Biochemist: Which surface of the target does this nanobody cover? The target is a PemK/MazF family toxin from a type II toxin-antitoxin system in Bacteroidota.

Target sequence: MVINQYDVALVSSEPTAGGDVRPPRPCVIISPNEMNRQVDTLVVAPMTVTSKSYPSRVPVRSNGHTGWVVLDQIRTVDRQQVSQVLGRLSQDETDEIKQVIKELFVD

Starting nanobody: QVQLQESGGGLVQPGGSLRLSCAASGSISSLNMVGWYRQPPGKQREWVATILSDGTLYYADSVKGRFAISRDNAKNTVYLQMNDLKPEDTAVYYCNALKGMSYSWGQGTQVTVSS

Co-folded model of the target and the binder:
């Protein structure tokens, strides 16, 4: 399965203590393609349907639905947690994500 | 856009059973996930059960052993069989589906468990 930066992928939840098994959820692939091709881990940001407008969150639209990329919850996952690539974000959405990442982590 | 319509709700006594249906406007085999959620009176919507495109099933702890999610691809319908119903199962039940990056929601069906 080919996984590219700014793909939206369906990502399994990690098991938690207590055995609470939840369905997978959509995440945006943040890690660069050089990393995505060479290592077993990916860096992702989860997507959610509802959110307050925080500087760390980017609104996205898909088929008339508004969602949010939650960059304050960026994390690593194992490549094997990705079951499907669901689609790709638009250029405008990826440009906004890059700007927010720069503001949060780089300055 | 996938359109979803729930049906099968109603009034039932404790210990009773109901089967909810979620009919999709397109092929359910193209959906990545279909799930059931419920909103009890005065509370936030909570997740109940999910079926993935590969048939994998997930259930909330509160309904395990009592509820069963299933699908019929020929009828483009997902079901929620609810057995041993309790007053705390009273809620509006919604189905939703993920197709690609988009979620779609039904309008809901009322389930009331009361003596």
């Amino acid at each position: 399965m080919v996984i590219n930066q700014y793909d939206v992928a369906l990502v399994s939840s990690e098991p938690t203590a207590g055995g609470d098994v939840r369905p997978p959820r959509p995440c945006v692939i943040i890690s660069p393609n050089e990393m995505n091709r060479q290592v077993d881990t990916l860096v992702v940001a989860p997507m959610t349907v509802t959110s307050k407008s925080y500087p760390s969150r980017v609104p996205v639209r898909s088929n008339g639905h508004t969602g949010w990329v939650v960059l304050d919850q960026i994390r690593t996952v194992d490549r094997q947690q990705v079951s499907q690539v669901l689609g790709r974000l638009s250029q405008d959405e990826t440009d906004e994500i890059k700007q927010v990442i720069k503001e949060l982590f780089v300055d | 856009q996938v359109q979803l319509q729930e049906s099968g709700g109603g009034l039932v006594q404790p210990g009773g059973s109901l089967r909810l249906s979620c009919a999709a406007s397109g092929s359910i085999s193209s959906l990545n996930m279909v799930g059931w959620y419920r909103q009890p009176p005065g509370k936030q919507r909570e997740w109940v059960a999910t079926i993935l495109s590969d048939g994998t099933l997930y259930y909330a702890d509160s309904v395990k052993g009592r509820f069963a999610i299933s699908r019929d691809n020929a009828k483009n319908t997902v079901y929620l069989q609810m057995n041993d119903l309790k007053p705390e199962d009273t809620a509006v039940y919604y189905c939703n589906a993920l197709k690609g990056m988009s979620y779609s929601w039904g309008q809901g069906t009322q389930v009331t468990v009361s003596s």

Structural biologist: It covers the target's proline-rich loop from D20 to P24, strand residues including V8, L10, P26 and L86 to R88, and loop residues such as V49 and N63. Numbering is sequential along each chain, with no antibody scheme. All structures and binding outcomes here are computational predictions, not assay results.

Biochemist: Each design edits the template, meaning the best binder so far. What about M to E at position 33 in CDR1, with M to I at position 101 in CDR3?

Structural biologist: That design is predicted to bind worse. The binder's E33 trades packing against target L10 for a salt bridge to R25, while I101 touches target L89 instead of R88. Binder S53 also loses its hydrogen bond to target Q84. The salt bridge apparently doesn't compensate.

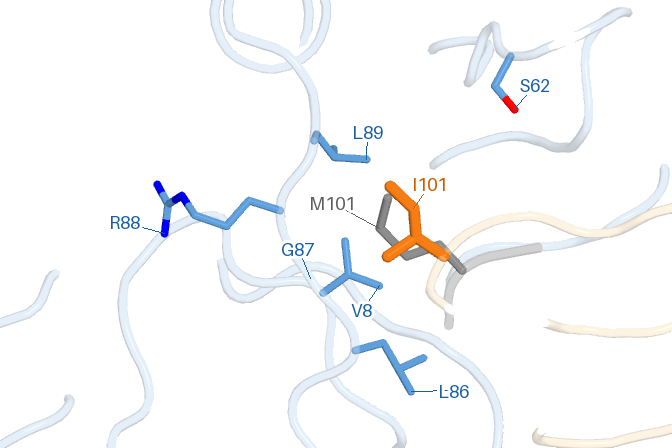
M to I at position 101 near target V8 and L86 to L89, with the old side chain gray, the new one orange and the target blue. Each close-up shows one of several predicted models, with close polar atoms joined by dashes; a bond that most other predictions lack is treated as absent in the text.

Biochemist: And N to I at position 32, with S to H at position 102?

Structural biologist: This pair is predicted to bind better and becomes the template. The binder's I32 gives up a hydrogen bond to target Q84 but stays against L86, which plausibly prefers a nonpolar neighbor. Binder H102 hydrogen bonds to target S62, whereas the serine reached N63. Either edit could be responsible.

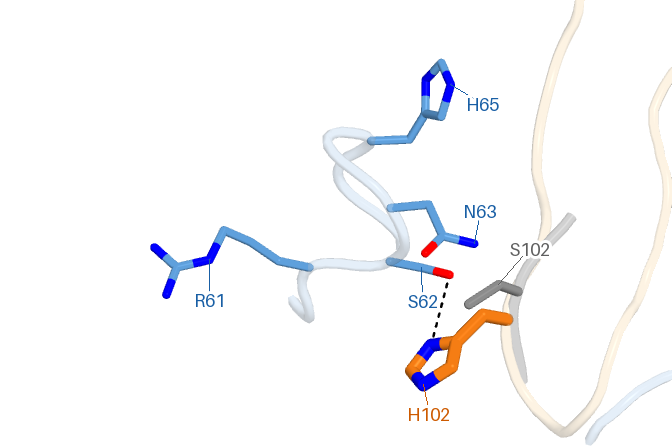
S to H at position 102, near target S62, N63 and H65.

Biochemist: What about T to R at position 50 in CDR2, with Y to S at position 103?

Structural biologist: Predicted binding is far worse, and the nanobody sits differently. Its Y103 lay against target P26 and V49, whereas serine only grazes P23. Binder residue 50 moves from target P23 to P24. Losing the ring may remove a hydrophobic support, though the bulky arginine could also matter.

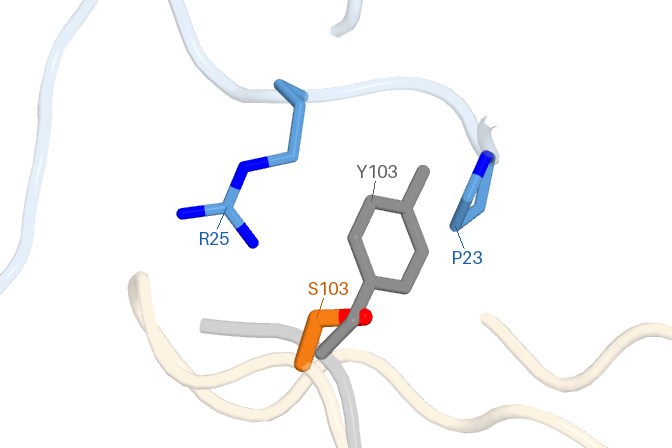
Y to S at position 103, with the old binder overlaid on the new pose, near target P23 and R25.

Biochemist: Y to F at position 58, and Y to R at position 59?

Structural biologist: It is predicted to bind about as well, so the template stays. The binder's F58 covers target V21 to P24 as tyrosine did, suggesting the hydroxyl adds little. Binder residue 59 hardly reaches target V21 either way.

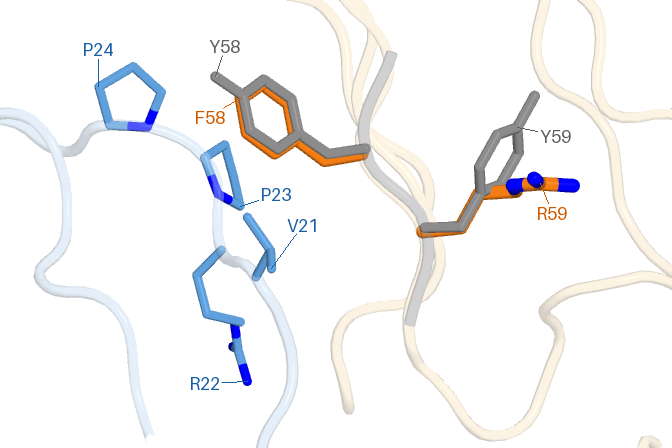
Y to F at position 58 and Y to R at position 59, beside target V21 to P24.

Biochemist: Within CDR3, how about M to Y at position 101, Y to F at position 103 and S to L at position 104?

Structural biologist: This design is predicted to bind far better, and all three edits enter the template. Like the methionine, binder Y101 rests against target V8 and G87 to L89. It exchanges L86 for V60 and adds hydrogen bonds to E93 and the backbone of R88. Binder F103 stays on target P26 and V49, while L104 drops serine's hydrogen bond to N63 and just brushes H65. Tyrosine's mix of packing and polar bonding is the likeliest explanation, though it isn't isolated.

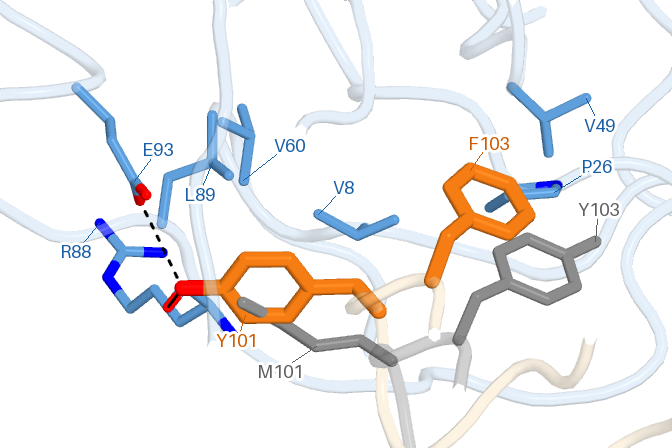
M to Y at position 101 and Y to F at position 103, with target V8, P26, V49, V60, R88 and E93.

Biochemist: Then G to F at position 100, with Y to G at position 101?

Structural biologist: The pair is predicted to bind far worse. Glycine has no side chain to replace the binder tyrosine's packing and hydrogen bonds, and F100 only skims target L86 and R88. A ring one position earlier seems no substitute.

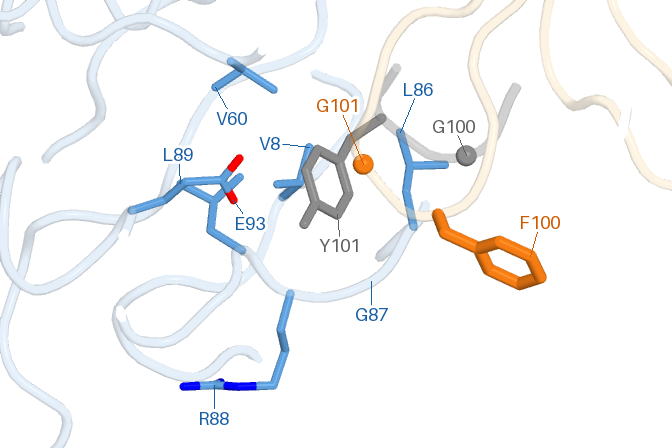
G to F at position 100 and Y to G at position 101, near target V8 and L86 to L89.

Biochemist: N to Q at position 96, Y to F at position 101 and F to M at position 103?

Structural biologist: Binding is predicted to be far worse. The binder's F101 keeps much of the packing but loses the bonds to target E93 and R88. Binder M103 spreads over target P26 and M47 to V49, while Q96 and Y37 lose touch with V49. The missing hydroxyl is one suspect among several.

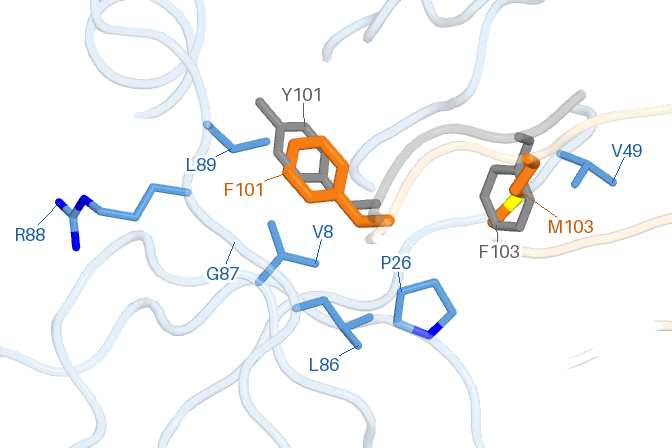
Y to F at position 101 and F to M at position 103, with target V8, P26, V49 and R88.

Biochemist: What of Y to L at position 58, Y to L at position 101 and F to Y at position 103?

Structural biologist: It is predicted to bind far worse, in a shifted pose. Binder L101 leaves the patch around target V8 for P26 and V49, where F103 used to sit, and Y103 makes only glancing contact. Binder L58 scarcely reaches target P24. Tyrosine occupied position 103 in earlier templates, so I suspect the leucines more.

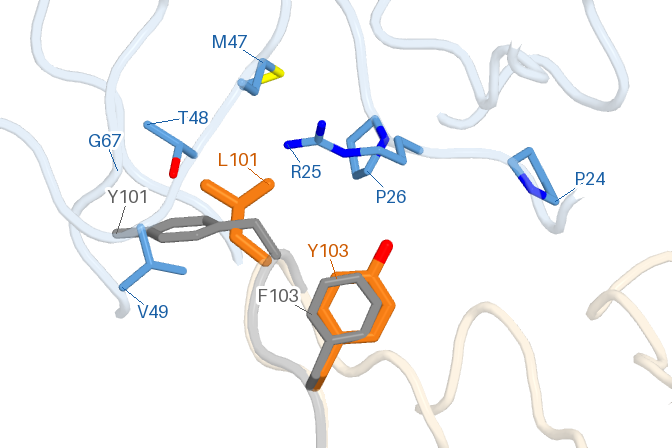
Y to L at position 101 and F to Y at position 103, with the old binder overlaid on the new pose, near target P26 and V49.

Biochemist: I to N at position 32, Y to L at position 101 and F to D at position 103?

Structural biologist: Again the design is predicted to bind far worse, and the pose moves. Binder N32 keeps target L86 but loses L10, and L101 relocates to P26, M47 and S62. Binder D103 leaves the hydrophobic patch for a salt bridge with target R25, which seems a poor exchange.

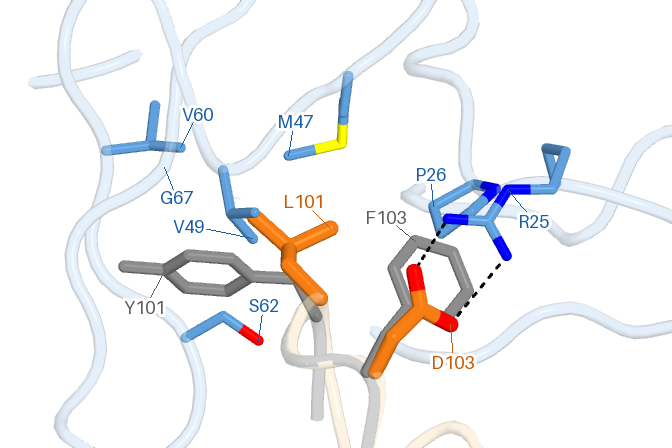
Y to L at position 101 and F to D at position 103, with the old binder overlaid on the new pose, near target R25, P26 and M47.

Biochemist: Outside CDR3, what about I to Q at position 32, L to F at position 52 and Y to V at position 58?

Structural biologist: Predicted binding is far worse, and no reliable complex emerges. In the template, these residues cover target L10, L86 and V21 to P24. Disturbing those nonpolar contacts together may be too much, but there are no trustworthy new contacts to inspect.

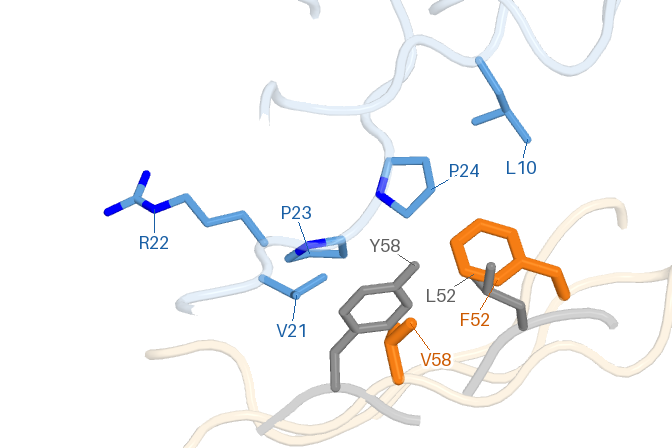
L to F at position 52 and Y to V at position 58, with target L10 and V21 to P24.

Biochemist: N to R at position 96, Y to F at position 101 and F to N at position 103?

Structural biologist: That combination is predicted to bind far worse. Binder F101 again packs without tyrosine's hydrogen bonds. The small, polar N103 loses target P26 and only brushes V49 and H65, while binder residue 96 stays marginal. Both CDR3 anchors are probably weakened.

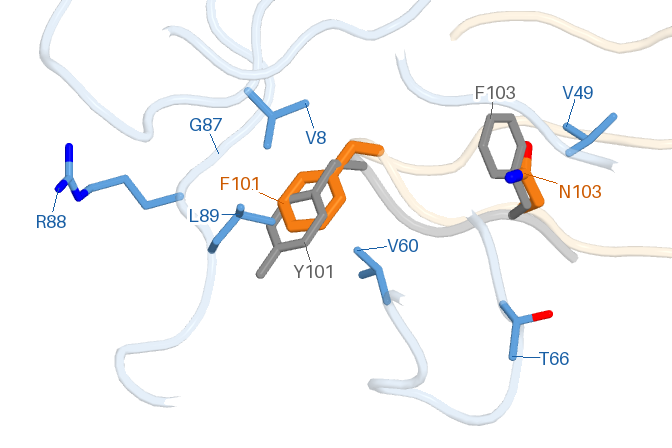
Y to F at position 101 and F to N at position 103, near target V8, V49 and R88.

Biochemist: Y to F at position 58, with L to F at position 98?

Structural biologist: This is predicted to bind far worse. Binder F58 keeps its contacts, F98 adds target V49 to P26, and binder M33 loses target P24. The contacts don't explain so large a drop. Since F58 appeared harmless earlier, I suspect the larger ring at 98, perhaps crowding binder F103.

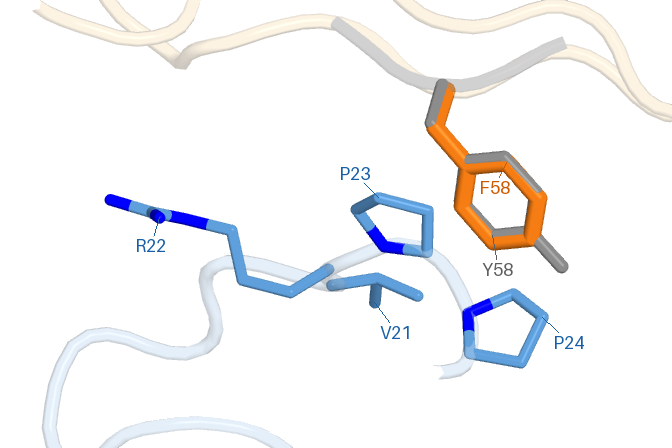
Y to F at position 58, against target V21 to P24.

Biochemist: L to N at position 52, Y to W at position 101 and F to V at position 103?

Structural biologist: The design is predicted to bind far worse, with no dependable placement. The edits alter the residues covering target P24, V8 and P26. Tryptophan may be too bulky, or the other two too small or polar.

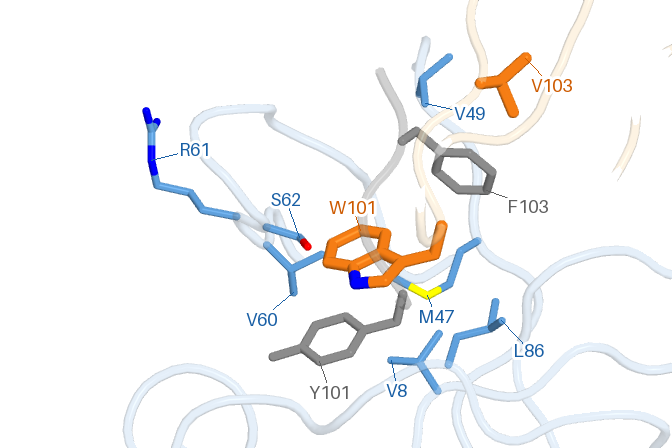
Y to W at position 101 and F to V at position 103, near target V8, M47, V49 and V60.

Biochemist: M to F at position 33, Y to V at position 59 and Y to N at position 101?

Structural biologist: Far worse binding is predicted. Binder N101 keeps the hydrogen bond to target R88's backbone but misses V60, L89 and E93, probably because it is too short. Binder F33 loosens the contact with target P24, and V59 stays peripheral.

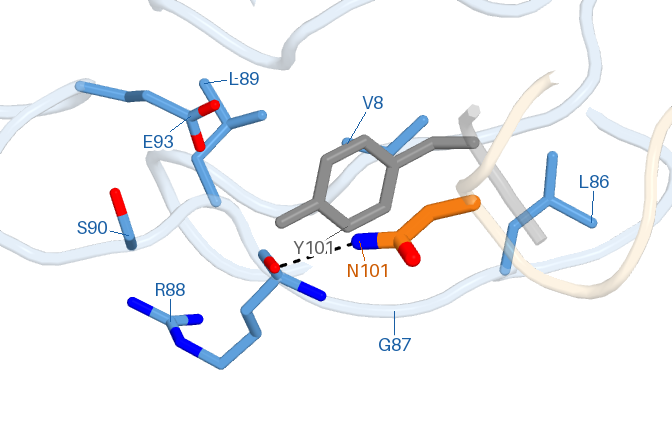
Y to N at position 101, with target V8, L86 to L89 and E93.

Biochemist: I to Q at position 32, L to F at position 52 and Y to W at position 101?

Structural biologist: This too is predicted to bind far worse, and its position on the target is uncertain. The template's contacts with target L10, P24 and E93 are all at stake. Each edit has already appeared in a design lacking a reliable pose, so none can be singled out.

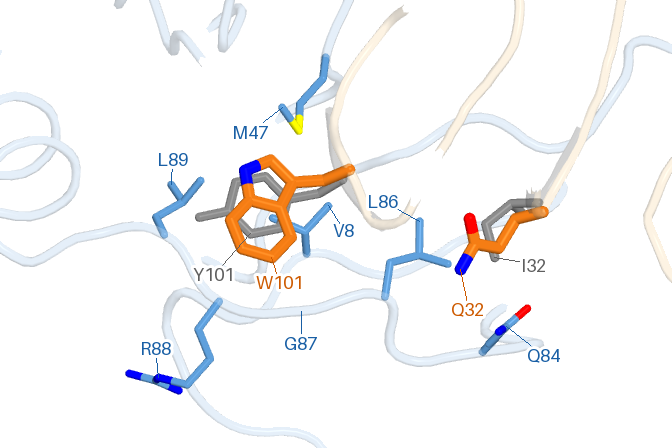
I to Q at position 32 and Y to W at position 101, near target V8, Q84 and L86.

Biochemist: I to F at position 32, N to S at position 96 and Y to G at position 101?

Structural biologist: It is predicted to bind far worse, without a credible pose. Glycine removes the binder ring that reached target V60 and E93, a likely cause, although phenylalanine might also fit poorly against target L10 and L86.

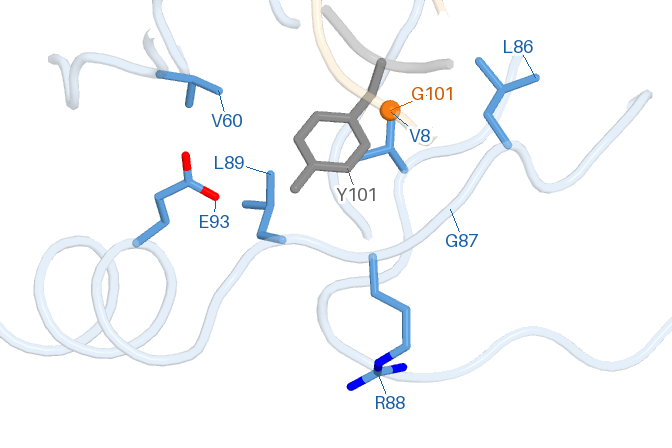
Y to G at position 101, with target V8, V60, R88 and E93.

Biochemist: I to V at position 32, Y to F at position 58 and Y to L at position 101?

Structural biologist: These are predicted to bind worse together. Binder V32 and F58 preserve their contacts. Binder L101 stays on target V8, G87 and R88 but loses V60, L89 and the hydrogen bonds. The drop is milder than in the other L101 designs, perhaps because the rings at 58 and 103 both stay in place.

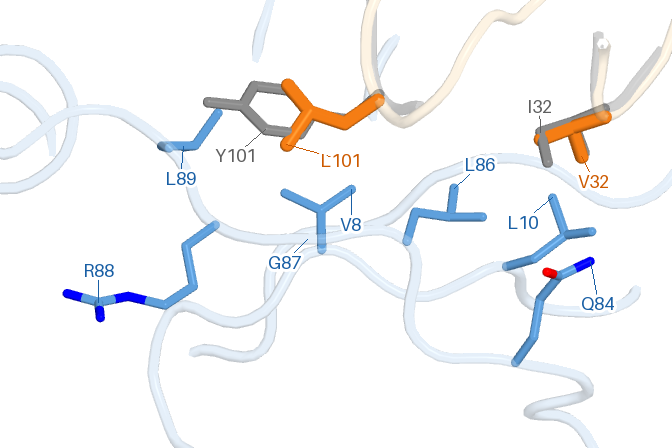
I to V at position 32 and Y to L at position 101, with target V8, L10, L86 and R88.

Biochemist: Y to W at position 59, with Y to T at position 101?

Structural biologist: Predicted binding is worse. Binder W59 makes no lasting contact, and the tyrosine there made little. Binder T101 touches target V8, L86 and G87 but lacks the bonds to E93 and R88, suggesting that a hydroxyl needs tyrosine's reach.

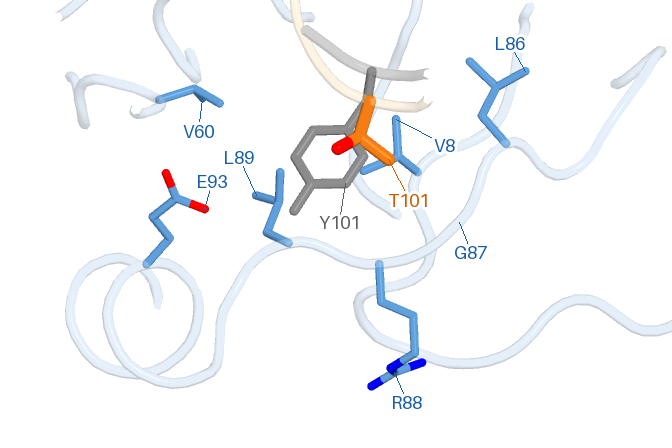
Y to T at position 101, near target V8, L86, G87 and E93.

Biochemist: Y to H at position 101, with F to K at position 103?

Structural biologist: The pair is predicted to bind far worse, and no convincing pose results. Histidine may fall short of target E93, while lysine would bring a charge to the nonpolar P26 and V49.

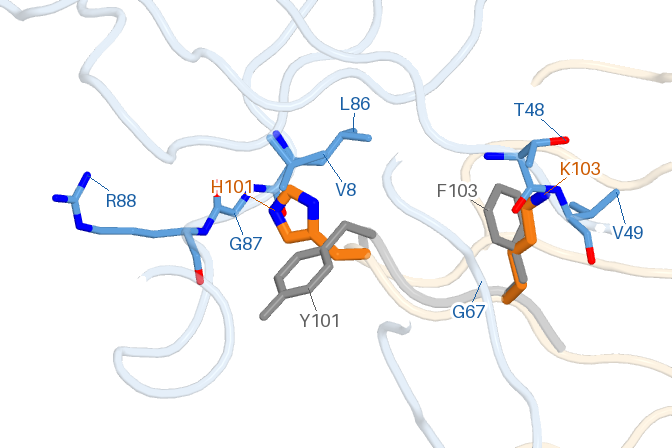
Y to H at position 101 and F to K at position 103, overlaid on the earlier design's pose, near target V8, V49 and R88.

Biochemist: Which design comes out best overall?

Structural biologist: The template carrying I32, Y101, H102, F103 and L104. It is predicted to bind far better than the start, with a confidently modelled interface.

Final nanobody: QVQLQESGGGLVQPGGSLRLSCAASGSISSLIMVGWYRQPPGKQREWVATILSDGTLYYADSVKGRFAISRDNAKNTVYLQMNDLKPEDTAVYYCNALKGYHFLWGQGTQVTVSS

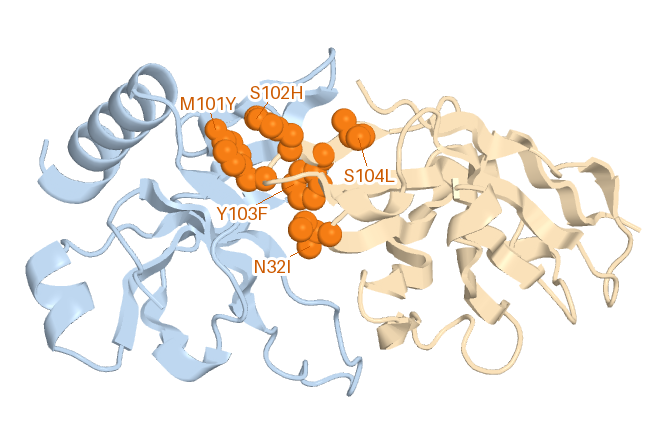
The final complex, with the target pale blue, the binder pale orange and side chains that differ from the start as orange spheres.

Biochemist: So what does this target want from a binder?

Structural biologist: The predictions favor tyrosine at binder position 101, packing among target V8, V60 and G87 to L89 while hydrogen bonding to E93 and the R88 backbone. They favor an aromatic ring at 103 over target P26 and V49, and another at 58 along V21 to P24. Aliphatic residues suit 32, against target L10 and L86, and 52, against P24, while histidine at 102 meets target S62.

They disfavor replacing Y101, putting small or charged residues at 103, enlarging L98, and trading nonpolar packing for a salt bridge to target R25. Every design combines edits, so these preferences for individual positions remain inferences.